# Mutating a minibinder against ribosomal protein uS5

The target was small ribosomal subunit protein uS5 from Candidatus Vidania fulgoroideae.

Target sequence: MKEILFHRRTSFVRKGGRNFKYCVFSVIHKNTQLCLGQGKSKNFTEAINKSFKYKKHNLIKPQVKHQTIPKKLESKICKTKLKFKPCLQSHGLIANNIIRNILKNTQIKNIYSEIIGSKNTINVIKATFKILKQIHAK

Starting binder: GRALRRALREEREQLREDRREYLEFLEQLRREAEEAGESEEAIRDIINLVRQLWRQYEEESRNYEEELRELIREAEAAQ

Predicted complex (target, then binder):
Amino acid sequence: MKEILFHRRTSFVRKGGRNFKYCVFSVIHKNTQLCLGQGKSKNFTEAINKSFKYKKHNLIKPQVKHQTIPKKLESKICKTKLKFKPCLQSHGLIANNIIRNILKNTQIKNIYSEIIGSKNTINVIKATFKILKQIHAK
Amino acid sequence: GRALRRALREEREQLREDRREYLEFLEQLRREAEEAGESEEAIRDIINLVRQLWRQYEEESRNYEEELRELIREAEAAQ
Repeated sequence: MKEILFHRRTSFVRKGGRNFKYCVFSVIHKNTQLCLGQGKSKNFTEAINKSFKYKKHNLIKPQVKHQTIPKKLESKICKTKLKFKPCLQSHGLIANNIIRNILKNTQIKNIYSEIIGSKNTINVIKATFKILKQIHAK
Repeated sequence: GRALRRALREEREQLREDRREYLEFLEQLRREAEEAGESEEAIRDIINLVRQLWRQYEEESRNYEEELRELIREAEAAQ
């Protein structure tokens, strides 16, 4: 299952003028595993299609205990600090929309999260996957 | 509790900001596709894709808001 997390246009100077590319981030869920996809292209549809491609060795299988994470976890990307706490109650994913979309087809059914500092979407995505790698089974 | 109320407030604020960005992105995407000489059918298809993505995003956000409100009511009723 594939879902778009974020898209934006980027620009850079080349050959004396501005050039831009769309940048699309996606999550690919396969069984109980997931990975981050990224695509860049001058064509938005092409950027989306590139973001859906993945390699099997990049799949993360998060350790799950009682439908939540096994312990408190945190990560930091630039000015964005992300904290996850286990949720033993059936409250669902108490998180912002990006984090919820990353986690919704995983075995993590309940979690508390908090973003401290910048809520920059790219950094939130990267911080979330940095946490998931900390609890990767195998 | 306080974590649930903060989550609800943040979700509502984020949805408002995301709607503004979505509308701006949609207009820019249409303009750029026209300038690149894309056919009317290709422009319509990509615009409809972006609109469909937005509708799904908005619906998920509103369902989450309602779930948060229910959790808050239950927590306050237990006090």

All structures and binding outcomes here came from computational prediction, not from measurement.

## Round 1: S61E

All told, the S61E variant was predicted to bind more weakly. S61, on the binder's second helix, had only grazed target R100. Glutamate might seem a natural partner for arginine, but the variant had no reliable pose to examine, and the starting design remained the running best.

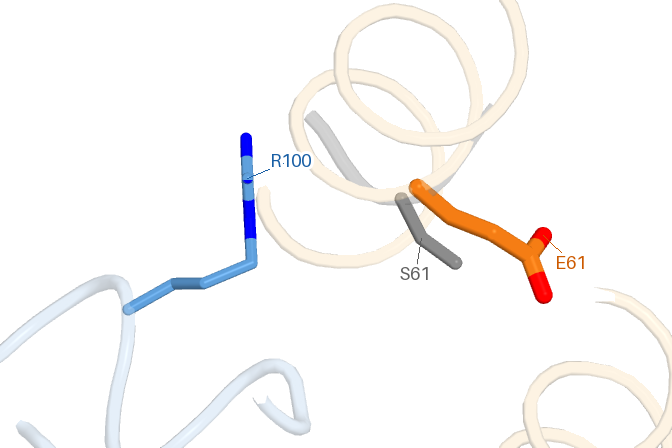
S61E beside target R100, with the old side chain in gray, the new one in orange and target residues in blue. Throughout, dashed lines are the polar contacts of just the one model drawn; the text follows the consensus of the predictions, so the two can differ.

## Round 2: L68H

Compared with the running best, L68H produced looser predicted binding. Further along the second helix, L68 had lightly touched target I94. A polar histidine may suit that greasy neighbor less well, though the new pose was too uncertain to tell.

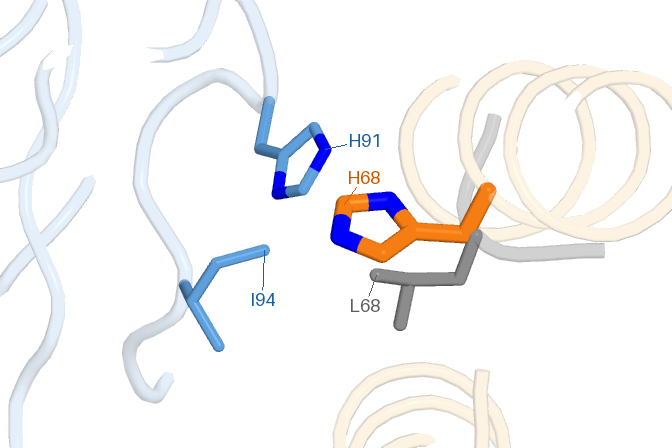
L68H with target H91 and I94.

## Round 3: Y64L

Adding Y64L made no real difference to predicted binding, and it was not kept. Y64, on the second helix, had rested against target R100 and hydrogen-bonded to the backbone of target A95. With leucine, the binder docked differently and position 64 merely brushed target R9, so similar outcomes concealed different interfaces.

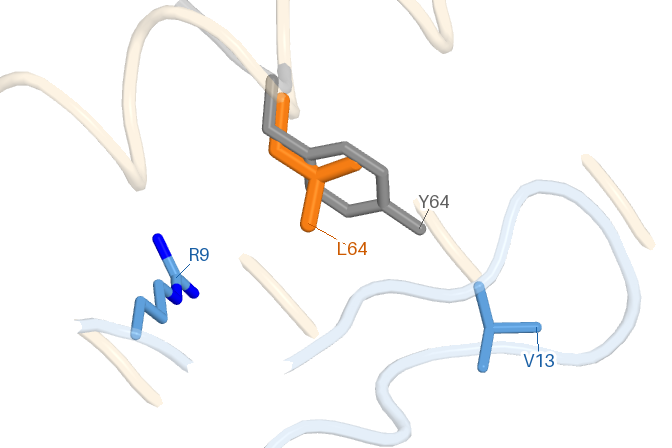
Y64L with target R9 and V13, the old binder overlaid on the new pose.

## Round 4: S61L/L68E

Introducing S61L/L68E lowered predicted binding. The original side chains had skimmed target R100 and I94, respectively, and the double mutant could not be placed with confidence. Neither mutation could be blamed alone.

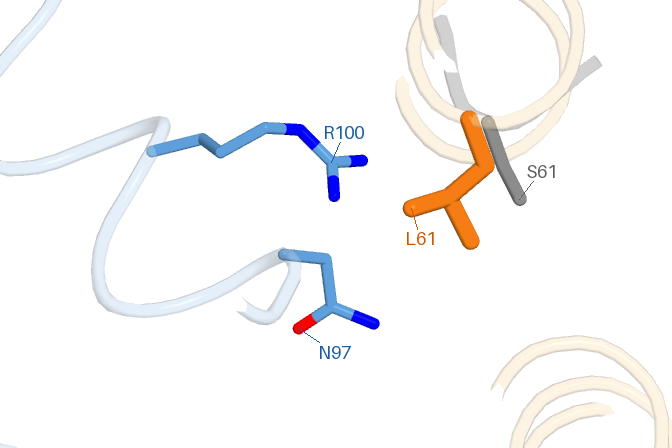
S61L with target N97 and R100, the variant overlaid on the earlier design's pose.

## Round 5: Q28L

The Q28L variant was predicted to bind far more strongly and became the running best. On the binder's first helix, both glutamine and leucine lay against R9, in a target strand. Arginine has a long hydrocarbon stem, which leucine may cover better. The contacts alone did not explain so large a gain, and binder E32 even lost its hydrogen bond to target Y22.

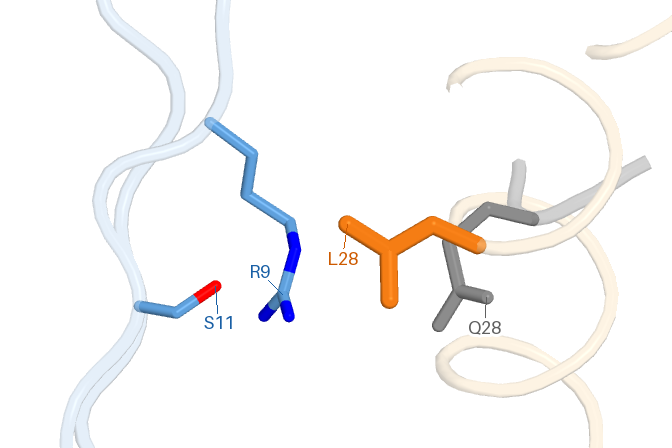
Q28L with target R9 and S11.

## Round 6: Y57L/L71Y

Set against the running best, Y57L/L71Y gave looser modelled binding. On the second helix, replacing Y57 with the smaller leucine left little contact with target N97. Y71 kept the original leucine's contact with target H91 and added a hydrogen bond to the backbone of target S90. Elsewhere, the salt bridge from binder E10 to target K119 disappeared.

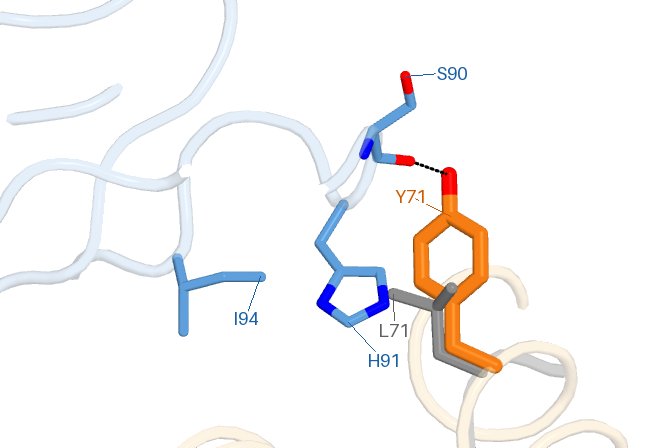
L71Y with target S90, H91 and I94.

## Round 7: L29G

Adding L29G left expected binding about the same, so the leucine stayed. L29, on the first helix, had leaned on target Y22, whereas glycine scarcely reached target Y22 and F44. That packing was apparently dispensable.

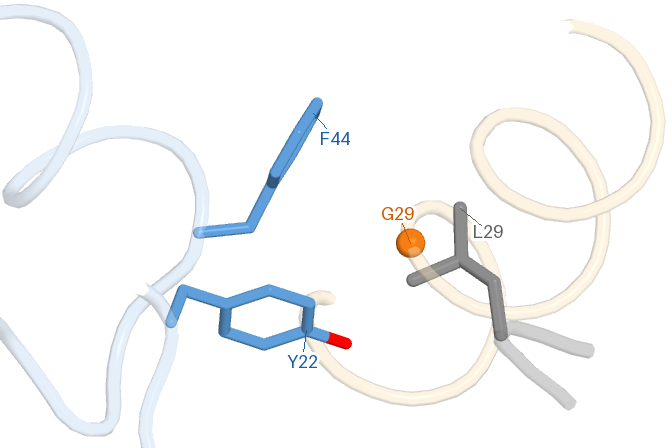
L29G with target Y22 and F44.

## Round 8: L28Y/E60I

Introducing L28Y/E60I reduced predicted binding. In the running best, binder L28 sat against target R9, and E60, on the second helix, formed a salt bridge with target R100. The variant adopted another pose, with Y28 grazing target N49 and I60 lying against R9. Either mutation could have prompted the move.

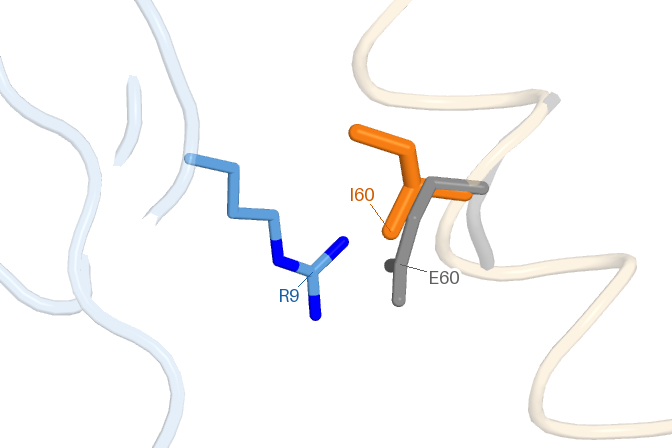
E60I with target R9, the old binder overlaid on the new pose.

## Round 9: E10D/L28I

Overall, the E10D/L28I variant was predicted to bind no differently and was set aside. Isoleucine covered target R9 as leucine had, consistent with a preference for a medium-sized aliphatic side chain. At position 10 on the first helix, the shorter aspartate lost the salt bridge and only just reached target K119.

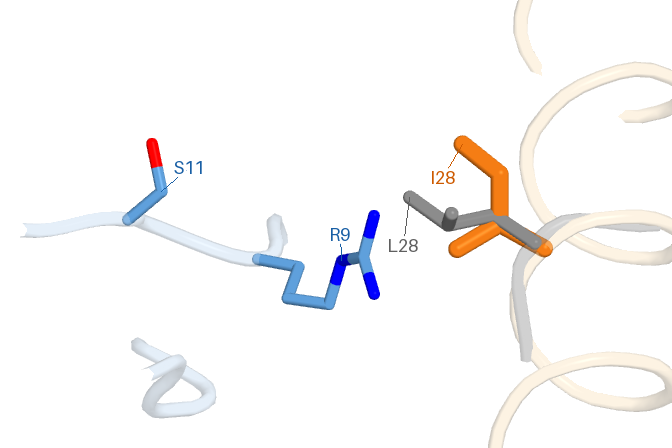
L28I with target R9 and S11.

## Round 10: Y64M

Relative to the running best, Y64M produced much looser predicted binding. The tyrosine's contacts with target A95 and R100 vanished as the binder shifted, leaving methionine faintly touching target S11. Leucine had also changed the pose, suggesting that the ring helped seat the binder. The contacts did not show why only methionine was costly, though the two were tried in different backgrounds.

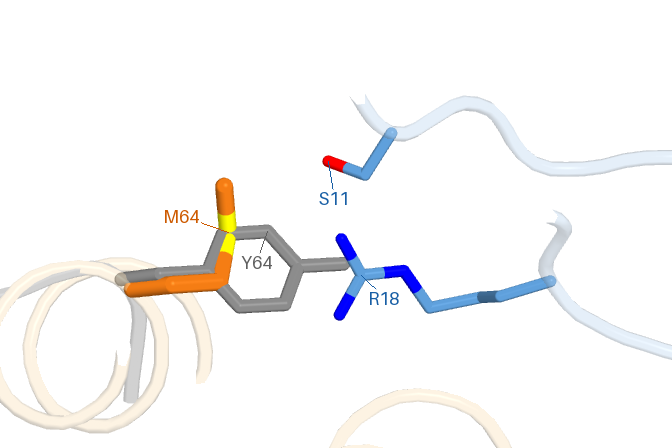
Y64M with target S11 and R18, the old binder overlaid on the new pose.

## Round 11: E60S

Adding E60S made predicted binding tighter, and it joined Q28L in the running best. Serine traded the salt bridge with target R100 for a hydrogen bond to N97, on the same target helix. Binder Y57 also gained a backbone hydrogen bond to N97. A small polar side chain may have let the two helices fit together more closely.

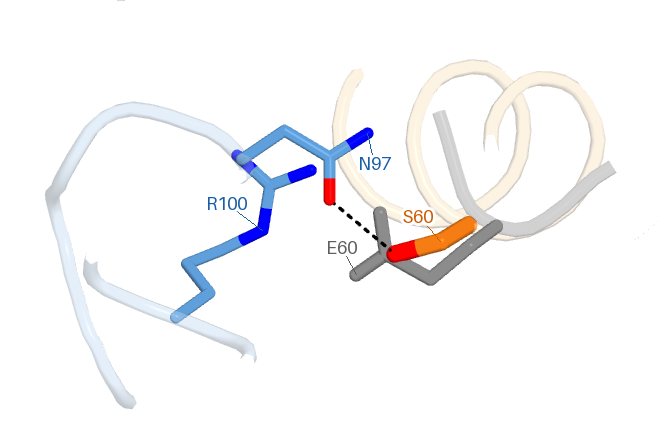
E60S with target N97 and R100.

## Round 12: I46F/L71Y

Introducing I46F/L71Y sharply lowered predicted binding. I46, on the second helix, had brushed target F44 and T45, but phenylalanine found no lasting contact. Binder L49 came to rest on F44, while binder F25 lost its packing against target Y22 and F44, and binder E10 lost its bridge to target K119. Binder Y71 again touched target H91 and bonded to the S90 backbone. The bulky F46 may have disturbed the aromatic cluster, but neither mutation was tested alone.

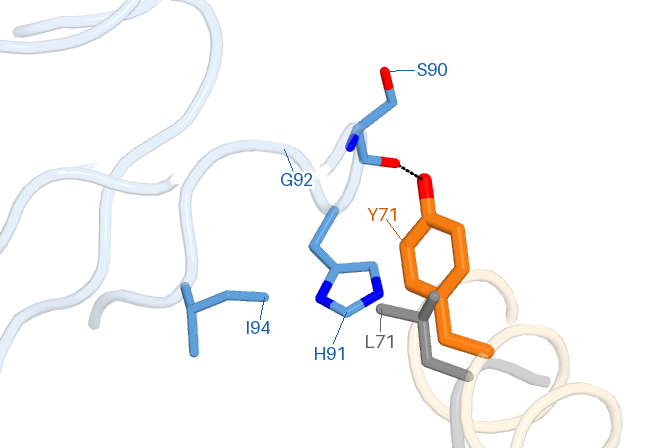
L71Y with target S90, H91, G92 and I94.

## Round 13: Y64F

On balance, the Y64F variant was expected to bind equally well, and tyrosine was retained. Phenylalanine preserved the packing against target I94 and R100 but, lacking a hydroxyl, made no hydrogen bond to target A95. Together with the leucine and methionine variants, this suggested that the ring mattered more than the hydroxyl for holding the pose.

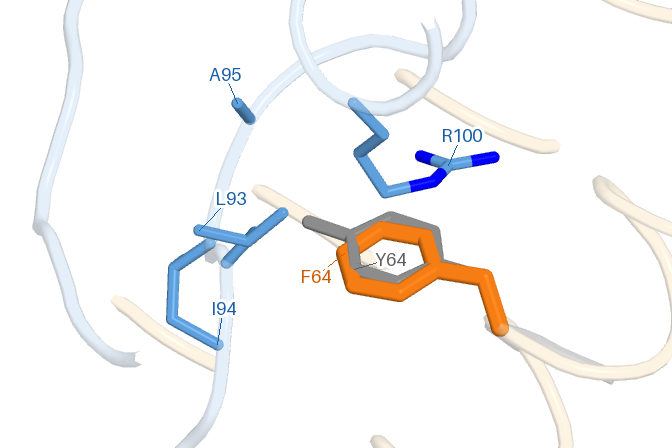
Y64F with target L93, I94, A95 and R100.

## Round 14: L4V/A7F

Compared with the running best, L4V/A7F gave far looser computed binding. Near the start of the first helix, L4 had nestled against I94 in a target loop, which A7 only grazed. Valine lost that contact and phenylalanine took it over. The ring may have crowded the loop, but the effects of the two mutations could not be separated.

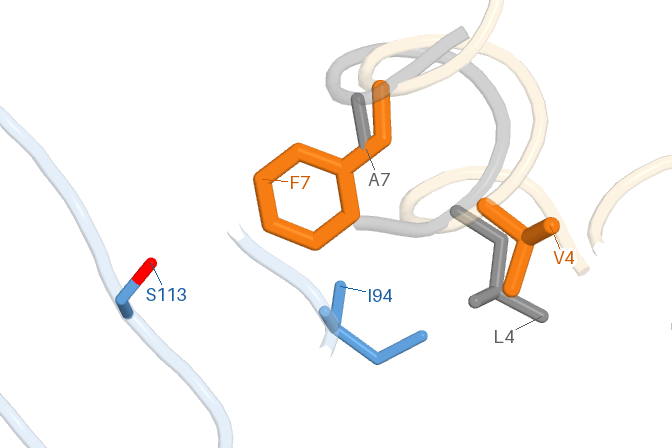
L4V/A7F with target I94 and S113.

## Round 15: E38Y

Adding E38Y weakened predicted binding. E38, in the loop between the binder's helices, had no consistent partner, while tyrosine hydrogen-bonded to target N43. That added contact did not account for the decline.

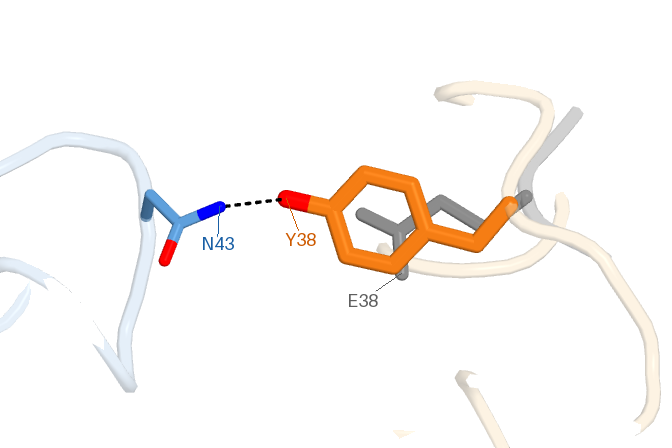
E38Y with target N43.

## Round 16: L4I

Introducing L4I left predicted binding intact, and it was not carried forward. Isoleucine, a similarly sized hydrophobe, kept the contact with target I94. Binder F25 no longer packed against target F44, and binder S60 lost its hydrogen bond to target N97, without an evident net cost.

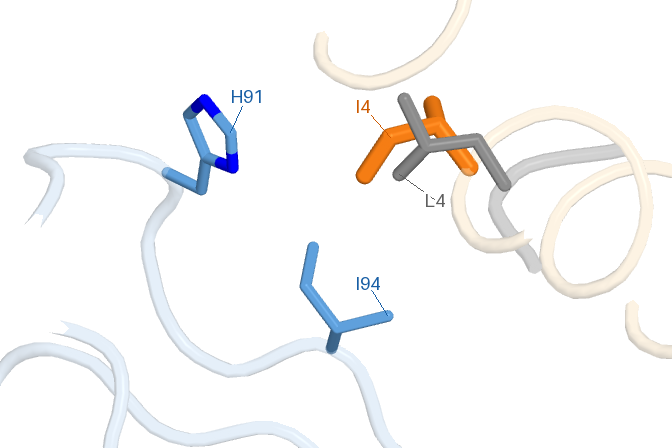
L4I with target H91 and I94.

## Round 17: E32D/I46N

All told, the E32D/I46N variant was predicted to bind more strongly and became the running best. On the first helix, D32 kept glutamate's salt bridge to target R9 and contact with target F20, and it added packing and a hydrogen bond with target Y22. Where isoleucine had barely reached, binder N46 rested on target F44 and hydrogen-bonded to T45.

Binder F25 also gained contact with target R8 and R9, and binder L29 with F44. The compact polar side chains may have allowed a snugger fit, though the credit belonged to the pair.

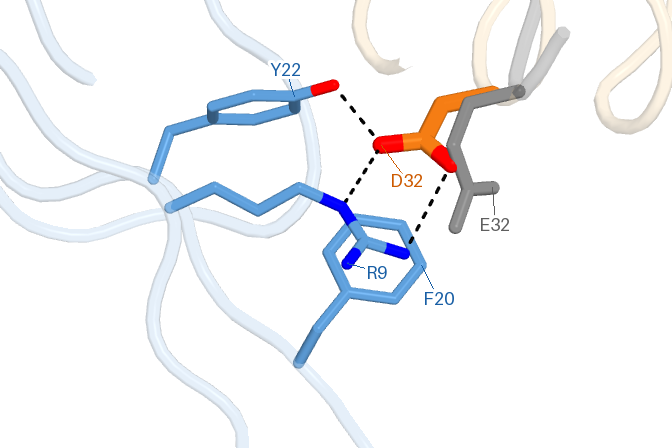
E32D with target R9, F20 and Y22.

## Round 18: E10L

Against the running best, E10L produced equivalent predicted binding and was not adopted. Uncharged leucine only grazed target K119. Binder L4 also lost its packing against target I94, and binder S60 its hydrogen bond to target R100. As with aspartate in round 9, the K119 salt bridge appeared expendable.

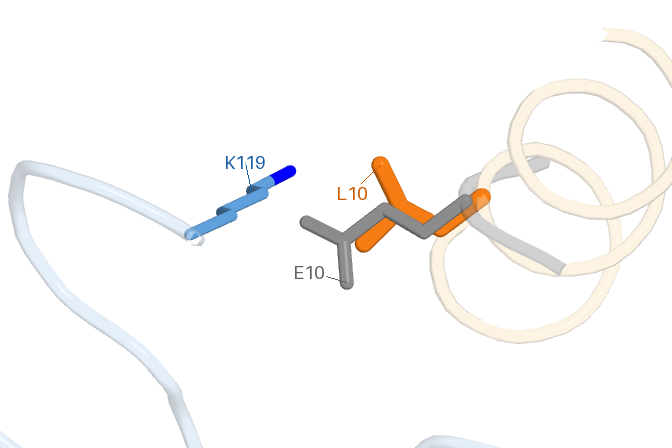
E10L with target K119.

## The final design

The best design overall came from round 17 and carried Q28L/E32D/I46N/E60S. It had a confidently modelled interface and was predicted to bind far more strongly than the starting binder.

Final binder: GRALRRALREEREQLREDRREYLEFLELLRRDAEEAGESEEAIRDNINLVRQLWRQYEESSRNYEEELRELIREAEAAQ

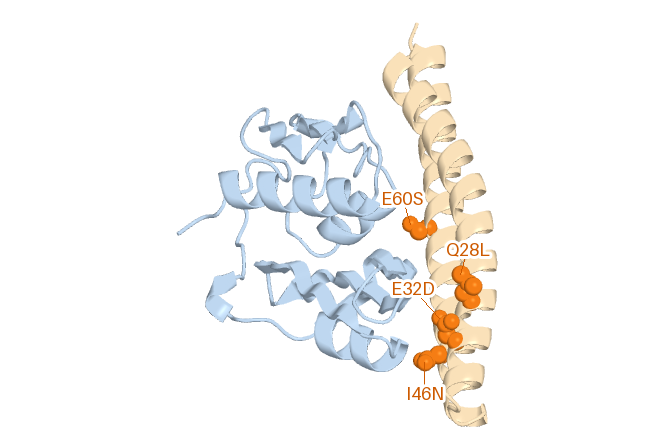
The final complex, with the target in pale blue, the binder in pale orange and side chains that differ from the start as orange spheres.

## What this target wants from a binder

Around target R9, Y22 and F44, the predictions favored a medium-sized aliphatic residue at binder position 28, with leucine giving the largest gain. They also favored a short acid at 32 paired with asparagine at 46, reaching target R9, Y22 and T45. Binder F25 packed across this patch but was never varied.

Around target I94, N97 and R100, they favored a small hydrogen-bonding side chain at binder position 60 and an aromatic ring at 64. Leucine and isoleucine both served at position 4, while the side chain of binder L29 and the E10 salt bridge mattered little.

The predictions disfavored methionine at binder position 64, glutamate at 61, histidine at 68 and tyrosine at 38. Large rings introduced at 7, 28, 46 or 71 also accompanied weaker predicted binding, though always alongside another mutation. An extra hydrogen bond did not reliably help, and the favored designs seemed to owe more to modest side chains that fitted the surface closely.